Reshaping a nanobody against a bacterial endonuclease

A protein surface crowded with charged side chains poses a chemical problem: those groups are already comfortable in water, and a binder must repay them for any water it displaces. The site on this bacterial endonuclease was such a surface, largely helical, with acidic and basic residues interspersed among aromatic ones. The binder was a nanobody of 121 residues. All structures and binding effects described here were predicted by computation, and none was measured.

The target sequence was: MYFVYILRSRKDNNVYIGITSDIERRLKQHNSGKNLSTKYRTPFDLIYSEKTENRVDARNREKYFKSGVGREWIRDNMRP

The starting nanobody was: QVQLQESGGGVVGPGGSLRLACAFSGRDFSDYDMAWFRQTPGEERDFVAAISSKDGASSYGDFVEGRFTITRDNAKNTVNLQMNFLKPEDTADYYCAAFRSRSYDTTVIYWGQGTQVTVSS

The two are predicted to dock like this:
């Protein structure tokens, strides 16, 4: 069981999109400053997650959310 | 259930053009965002293009560099990918994908069987 999740940085107000099998653990990792891609953008709030059947689907859903159409979906379905 | 069937793949020389088509059936096409992905053996699928069911807005992977255009035809339940200025690096299996525009539970991605595009030198 996998999840696609979306975080919003309180520092820059932009999103970070990722996949994980354990959202709580992964959010804690991001906010602890240990992740090189996000350490200068902490703290983060979890603003969206969705369950997918497997990691492959989660990965491809992540790629969609990173696209322009996906960013529009995020903006339309989530409030700042 | 949603079924997707790709067509239009083939062999072209560098600089050539191809038009891929994807036929959608089984559900209401207007409820689905559509996308194209591509894959070479042993690698993950790469995002190529997406088109929104809501307003027809489109987006593209960086490697597309303005060479491809995605369109949808709601009367024919098809999505197309016009590919111009093809390069050997564009050689891959191309897959049509469908996502529900709104998620109510577990998200399921519907995939076609793929169509091969080969750009030979």
């Amino acid at each position: 069981m996998y999840f696609v999740y979306i975080l919003r940085s309180r520092k820059d107000n932009n999103v970070y999109i990722g996949i994980t099998s354990d959202i709580e653990r992964r959010l804690k990792q991001h906010n602890s400053g240990k992740n090189l891609s996000t350490k200068y953008r902490t703290p983060f709030d979890l603003i969206y997650s969705e369950k997918t059947e497997n990691r492959v689907d989660a990965r491809n859903r992540e790629k969609y959310f990173k696209s322009g159409v996906g960013r529009e979906w995020i903006r339309d379905n989530m409030r700042p | 259930q949603v079924q997707l069937q790709e067509s239009g793949g083939g062999v072209v020389g560098p600089g050539g053009s191809l038009r891929l088509a994807c036929a959608f059936s089984g559900r209401d096409f207007s409820d689905y965002d559509m996308a194209w992905f591509r894959q070479t053996p042993g690698e993950e699928r790469d995002f190529v293009a997406a088109i929104s069911s809501k307003d027809g807005a489109s987006s593209y992977g960086d490697f597309v560099e303005g060479r491809f255009t995605i369109t949808r035809d709601n009367a024919k339940n098809t999505v197309n990918l016009q590919m111009n200025f093809l390069k050997p690096e564009d050689t891959a299996d191309y897959y049509c994908a469908a996502f529900r525009s709104r998620s109510y539970d577990t998200t399921v991605i519907y995939w076609g069987q793929g169509t091969q595009v080969t750009v030979s030198s």

Residues are numbered sequentially along each chain, without an antibody numbering scheme. In the starting model, the binder's Asp33 in CDR1 and Phe99 in CDR3 met the target's Tyr64, while CDR2 lay near the target's Gly68, Val69 and Asp76. The framework also took part, with its Phe37 against the target's Asn60 and Lys63 and its Glu44 paired with Arg59 and Lys63. Each variant was compared with the template, meaning the best design up to that point.

The pair S52Q and I109P gave a poorer predicted binder. The binder's Ser52 in CDR2 had only grazed the target's Val69, whereas Ile109 in CDR3 had rested against the target's Asp57, Asn60 and Arg61. The variant could not be placed with confidence, and the two effects could not be separated. The starting design remained the template.

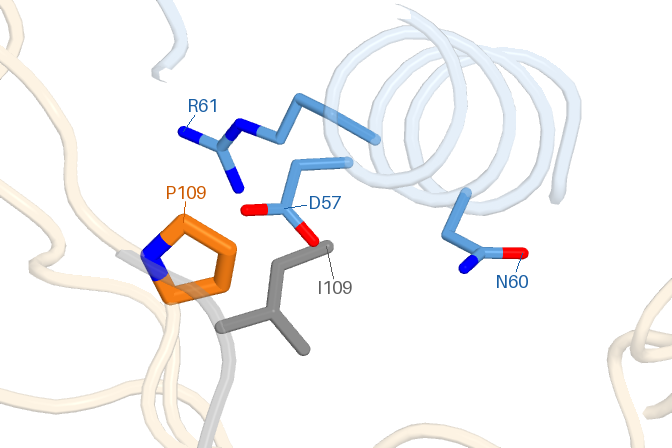
Close-up of I109P with the old side chain in gray, the new one in orange, and the target's Asp57, Asn60 and Arg61 in blue. Here and below, any dashes link polar atoms that lie close in one sampled model; the discussion ignores those that don't recur across predictions.

With R100P in CDR3, the modelled interface improved. The arginine had made no consistent contact, and the proline only brushed the target's Arg61. Elsewhere, the binder's Ser103 gained a hydrogen bond to the target's Tyr48, while its Ala50 and Thr106 lost packing on Tyr64 and Glu53, respectively. Proline restricts the backbone, so the benefit may have come from shaping the loop. This variant became the template.

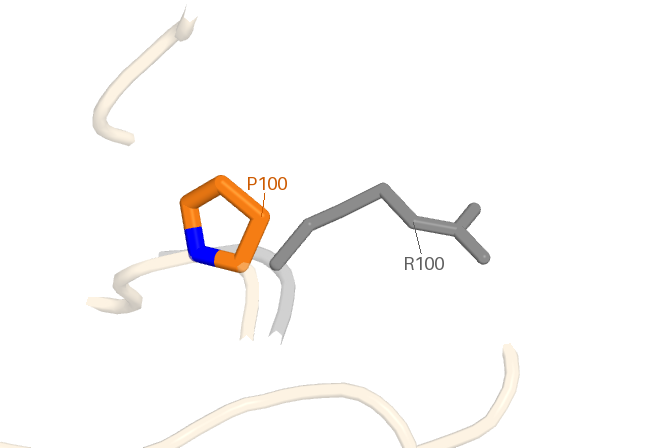
Close-up of R100P, with no target residue near enough to be drawn.

S103E, also in CDR3, was predicted to weaken binding. The serine had made that hydrogen bond to the target's Tyr48, and with glutamate no reliable arrangement of the complex emerged. A longer, charged side chain may have fitted badly where a small hydroxyl had served. It was not kept.

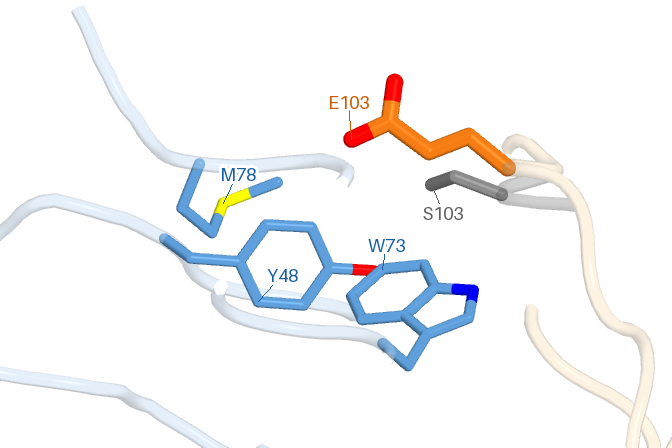
Close-up of S103E with the target's Tyr48, Trp73 and Met78.

D105E left the modelled interaction essentially unchanged. This CDR3 aspartate had only skimmed the target's Lys51, and the glutamate found no lasting partner. Lengthening a side chain at the fringe apparently mattered little, and the template kept aspartate.

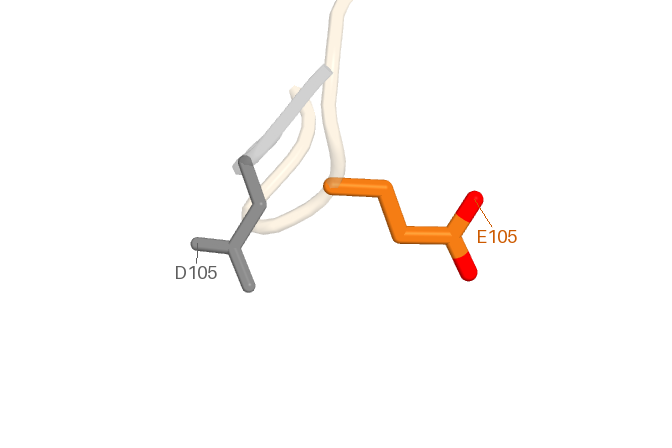
Close-up of D105E, with no target residue within drawing range.

After S59L in CDR2, the modelled interface deteriorated sharply. The serine had sat against the target's Gly68 and hydrogen-bonded to the backbone of Gly68 and Val69. The leucine variant, which had no dependable docked position, was discarded. Leucine lacks a hydroxyl and probably needed more room than this close approach to the backbone allowed.

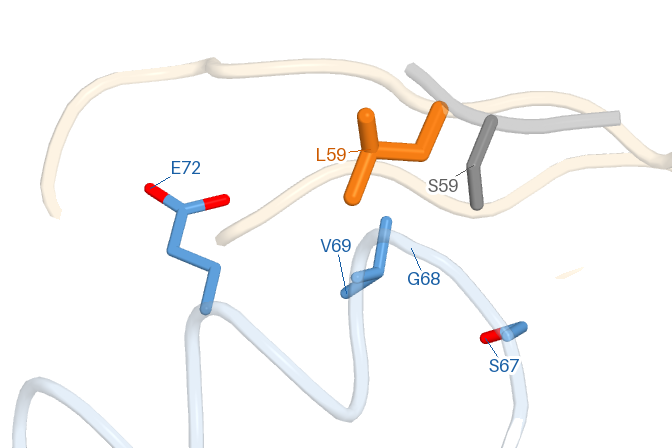
Close-up of S59L with the target's Ser67, Gly68, Val69 and Glu72.

Together, K54R and V108G produced a better predicted binder. In CDR2, Lys54 had formed a salt bridge with the target's Asp76, and arginine kept it while also packing and pairing with Glu72. Its broad guanidinium group can engage neighbouring carboxylates. In CDR3, Val108 had scarcely met the target's Glu53, and glycine made no regular contact.

The binder also gained packing of Asp33 on the target's Val69, a salt bridge from Glu44 to Arg55 and a hydrogen bond from Ser52 to Glu72. Its Ser103, Thr106 and Thr107 lost contacts with the target's Tyr48, Lys51 and Glu50, respectively. Neither substitution could be credited alone, and both entered the template.

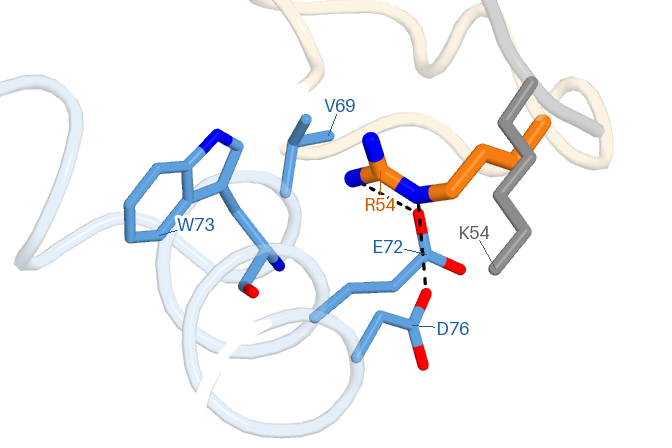
Close-up of K54R with the target's Val69, Glu72, Trp73 and Asp76.

P100A made the modelled interaction weaker. In this template, the backbone of Pro100 accepted a hydrogen bond from the target's Trp73, whereas alanine merely grazed Arg61. The binder's Ser103 also lost its packing on Trp73 and its backbone bond to Asn77, and Glu44 lost its salt bridge to Arg55. Proline had now outperformed both a large and a small residue, suggesting that its rigidity mattered, and it stayed.

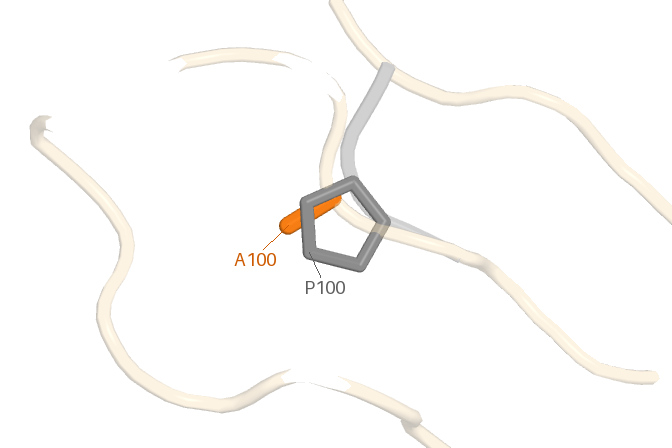
Close-up of P100A, with no target residue close enough to appear.

S58T in CDR2 made no appreciable difference to predicted binding. Serine and threonine both touched the target's Val69 only lightly, so the added methyl group apparently had little to do. The template was unchanged.

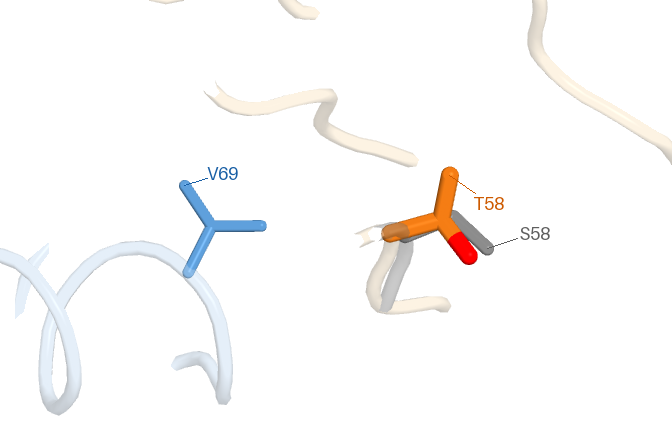
Close-up of S58T with the target's Val69.

D33G yielded a far poorer predicted binder. This CDR1 aspartate had hydrogen-bonded to the target's Tyr64 and packed against both Tyr64 and Val69. Glycine removed the whole side chain, and the model no longer settled on a trustworthy complex. The carboxylate's bond to the tyrosine was plausibly an anchor, and aspartate was retained.

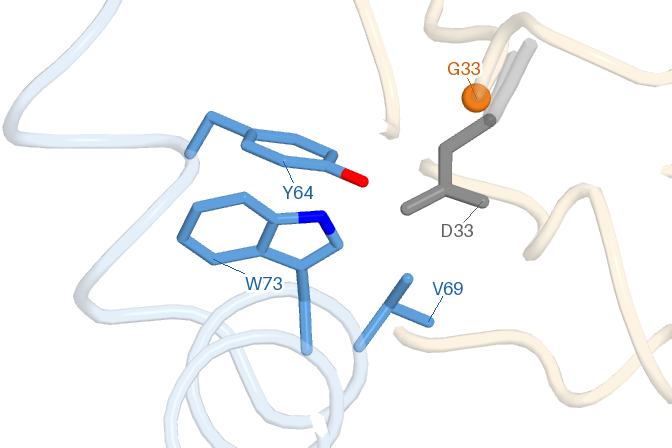
Close-up of D33G with the target's Tyr64, Val69 and Trp73.

F99Q in CDR3 was predicted to weaken binding greatly. The phenylalanine had lain against the target's Arg61 and Tyr64, while the glutamine variant could not be docked convincingly. An aromatic ring offers a flat face to both arginine and tyrosine, which a flexible polar amide probably could not replace. The template kept the ring.

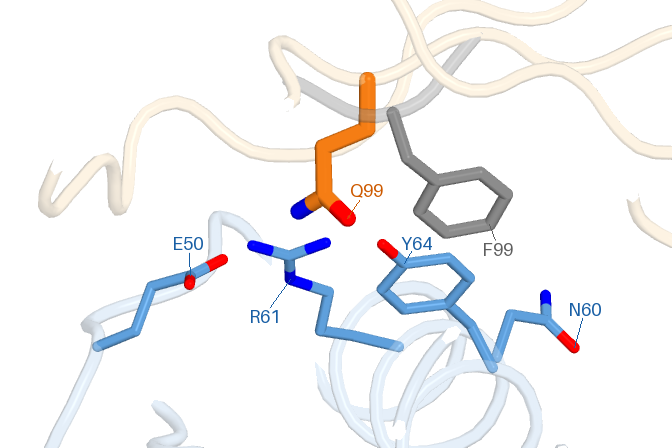
Close-up of F99Q, laid onto the earlier design's pose, with the target's Glu50, Asn60, Arg61 and Tyr64.

With S101N, the modelled interaction became much weaker. Both serine and asparagine at this CDR3 position hydrogen-bonded through their backbone to the target's Trp73. However, the binder's neighbouring Pro100 and Ser103 lost their backbone bonds to Trp73 and Asn77, respectively. The larger side chain may have disturbed the loop even though its own contact survived. Serine stayed.

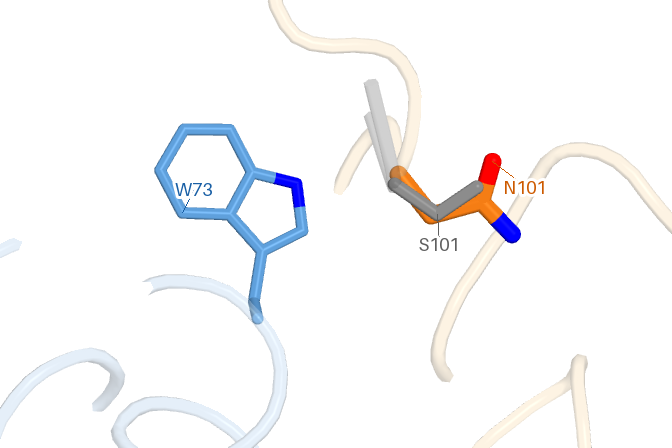
Close-up of S101N with the target's Trp73.

S59D caused the modelled interface to deteriorate. Aspartate preserved the serine's packing and backbone bond at the target's Gly68 but lost the bond to Val69. The binder also lost the salt bridge from Arg54 to Glu72 and the backbone bonds from Pro100 to Trp73 and Ser103 to Asn77. Taken with leucine, this suggested a need for a small, neutral hydroxyl, so serine remained.

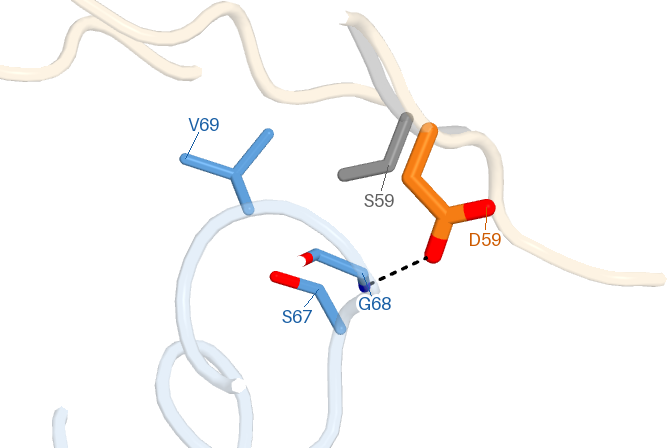
Close-up of S59D with the target's Ser67, Gly68 and Val69.

The combination of R54H and S58R was a poorer predicted binder. Arg54 had paired with the target's Glu72 and Asp76, whereas histidine, shorter and mostly uncharged, hardly reached Asp76. At position 58, arginine only brushed the target's Val69, as serine had. The lost salt bridges were a plausible cause, though neither substitution was tested alone. Both were dropped.

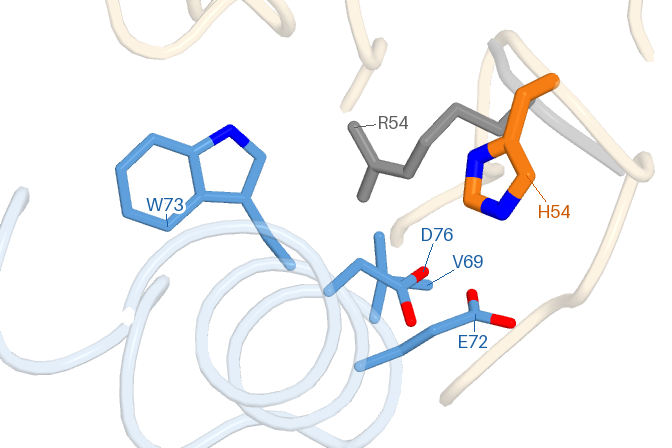
Close-up of R54H with the target's Val69, Glu72, Trp73 and Asp76.

I109P on its own was predicted to weaken binding. Isoleucine had packed on the target's Asp57, Asn60 and Arg61, and proline maintained none of these contacts. Even polar residues have carbon surfaces that a branched hydrocarbon can cover, and proline probably lacked the reach or bent the backbone away. This may also have contributed to the earlier result with S52Q. The template kept isoleucine.

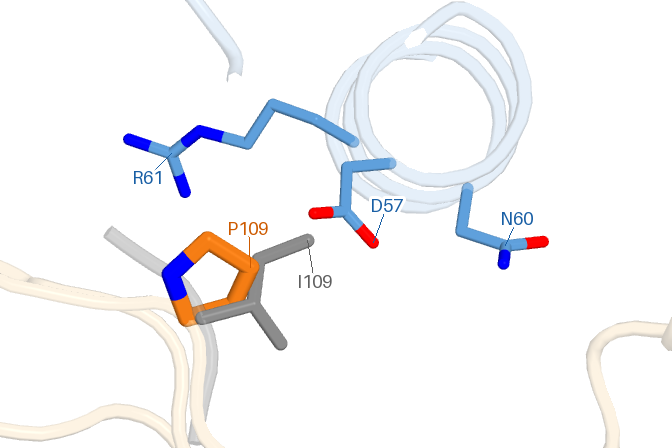
Close-up of I109P with the target's Asp57, Asn60 and Arg61.

Under D33F, the modelled interface deteriorated severely. The aspartate had bonded to the target's Tyr64 and packed on Val69, but with phenylalanine the binder's placement became uncertain. Since both removing and enlarging this side chain had fared badly, the position seemed to need a compact hydrogen-bond acceptor. The variant was set aside.

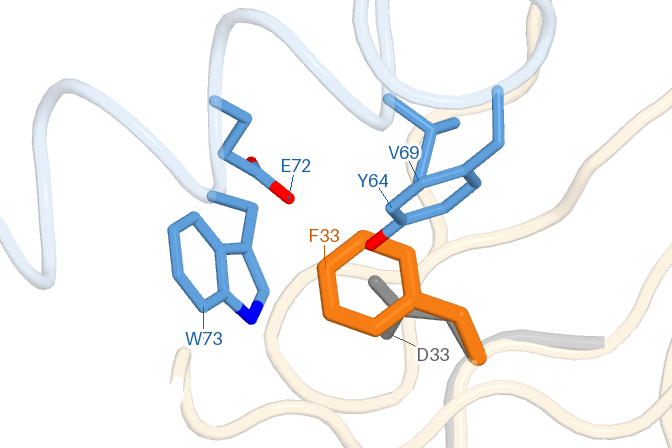
Close-up of D33F, laid onto the earlier design's pose, with the target's Tyr64, Val69, Glu72 and Trp73.

S52Y in CDR2 gave a far better predicted binder. Serine had offered a hydrogen bond to the target's Glu72, whereas tyrosine packed across Val69, Glu72, Trp73 and Asp76 and hydrogen-bonded to Asp76. Its ring and hydroxyl apparently suited a patch that was partly hydrophobic and partly acidic.

The binder also gained packing of Ala50 on the target's Tyr64, a hydrogen bond from Arg54 to Asn77 and a backbone bond from Pro100 to Arg61. It lost the packing of Asp33 on Val69 and the salt bridges from Glu44 to Arg55 and Arg54 to Glu72. This variant became the template.

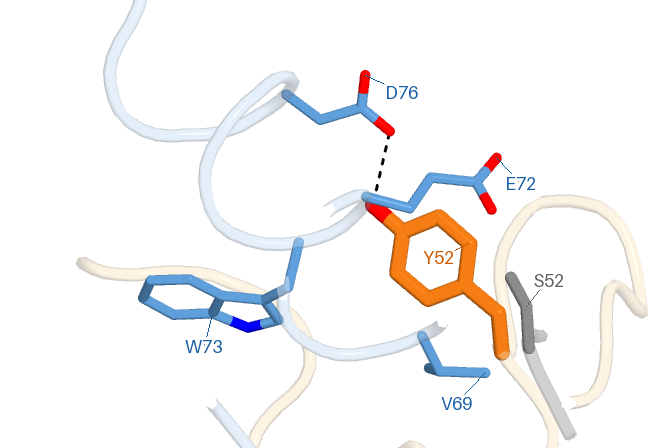
Close-up of S52Y with the target's Val69, Glu72, Trp73 and Asp76.

That design, carrying S52Y, K54R, R100P and V108G, was the best overall. It was a far better predicted binder than the starting nanobody, and its interface was modelled with confidence.

Its sequence was: QVQLQESGGGVVGPGGSLRLACAFSGRDFSDYDMAWFRQTPGEERDFVAAIYSRDGASSYGDFVEGRFTITRDNAKNTVNLQMNFLKPEDTADYYCAAFPSRSYDTTGIYWGQGTQVTVSS

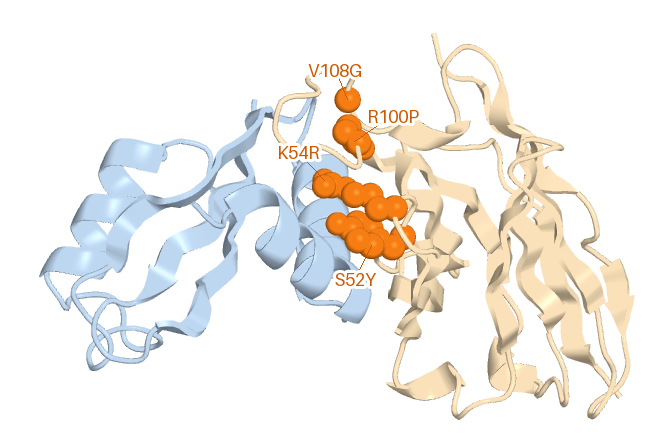
The whole final complex, with the target in pale blue, the binder in pale orange and the side chains that differ from the start as orange spheres.

For this target, the predictions favored a compact acceptor, Asp33, and an aromatic ring, Phe99, around the target's Tyr64, together with Tyr52 across the patch from Val69 to Asp76. They favored a small hydroxyl at binder position 59 against the target's backbone, and Ile109 against its Asp57 and Arg61. In CDR3, rigid Pro100 and small Ser101 and Ser103 supported contacts with the target's Trp73 and Asn77. Arg54 was favored less certainly, since it changed only alongside other substitutions and ended up bonded to Asn77 without its salt bridges. The framework contacts of Phe37, Glu44, Arg45, Phe47 and Trp111 persisted but went untested, while conservative changes at positions 58 and 105 mattered little. The predictions argued against enlarging or charging the serines at 59, 101 and 103, putting glycine or a bulky ring at 33, removing the ring at 99, and placing proline at 109.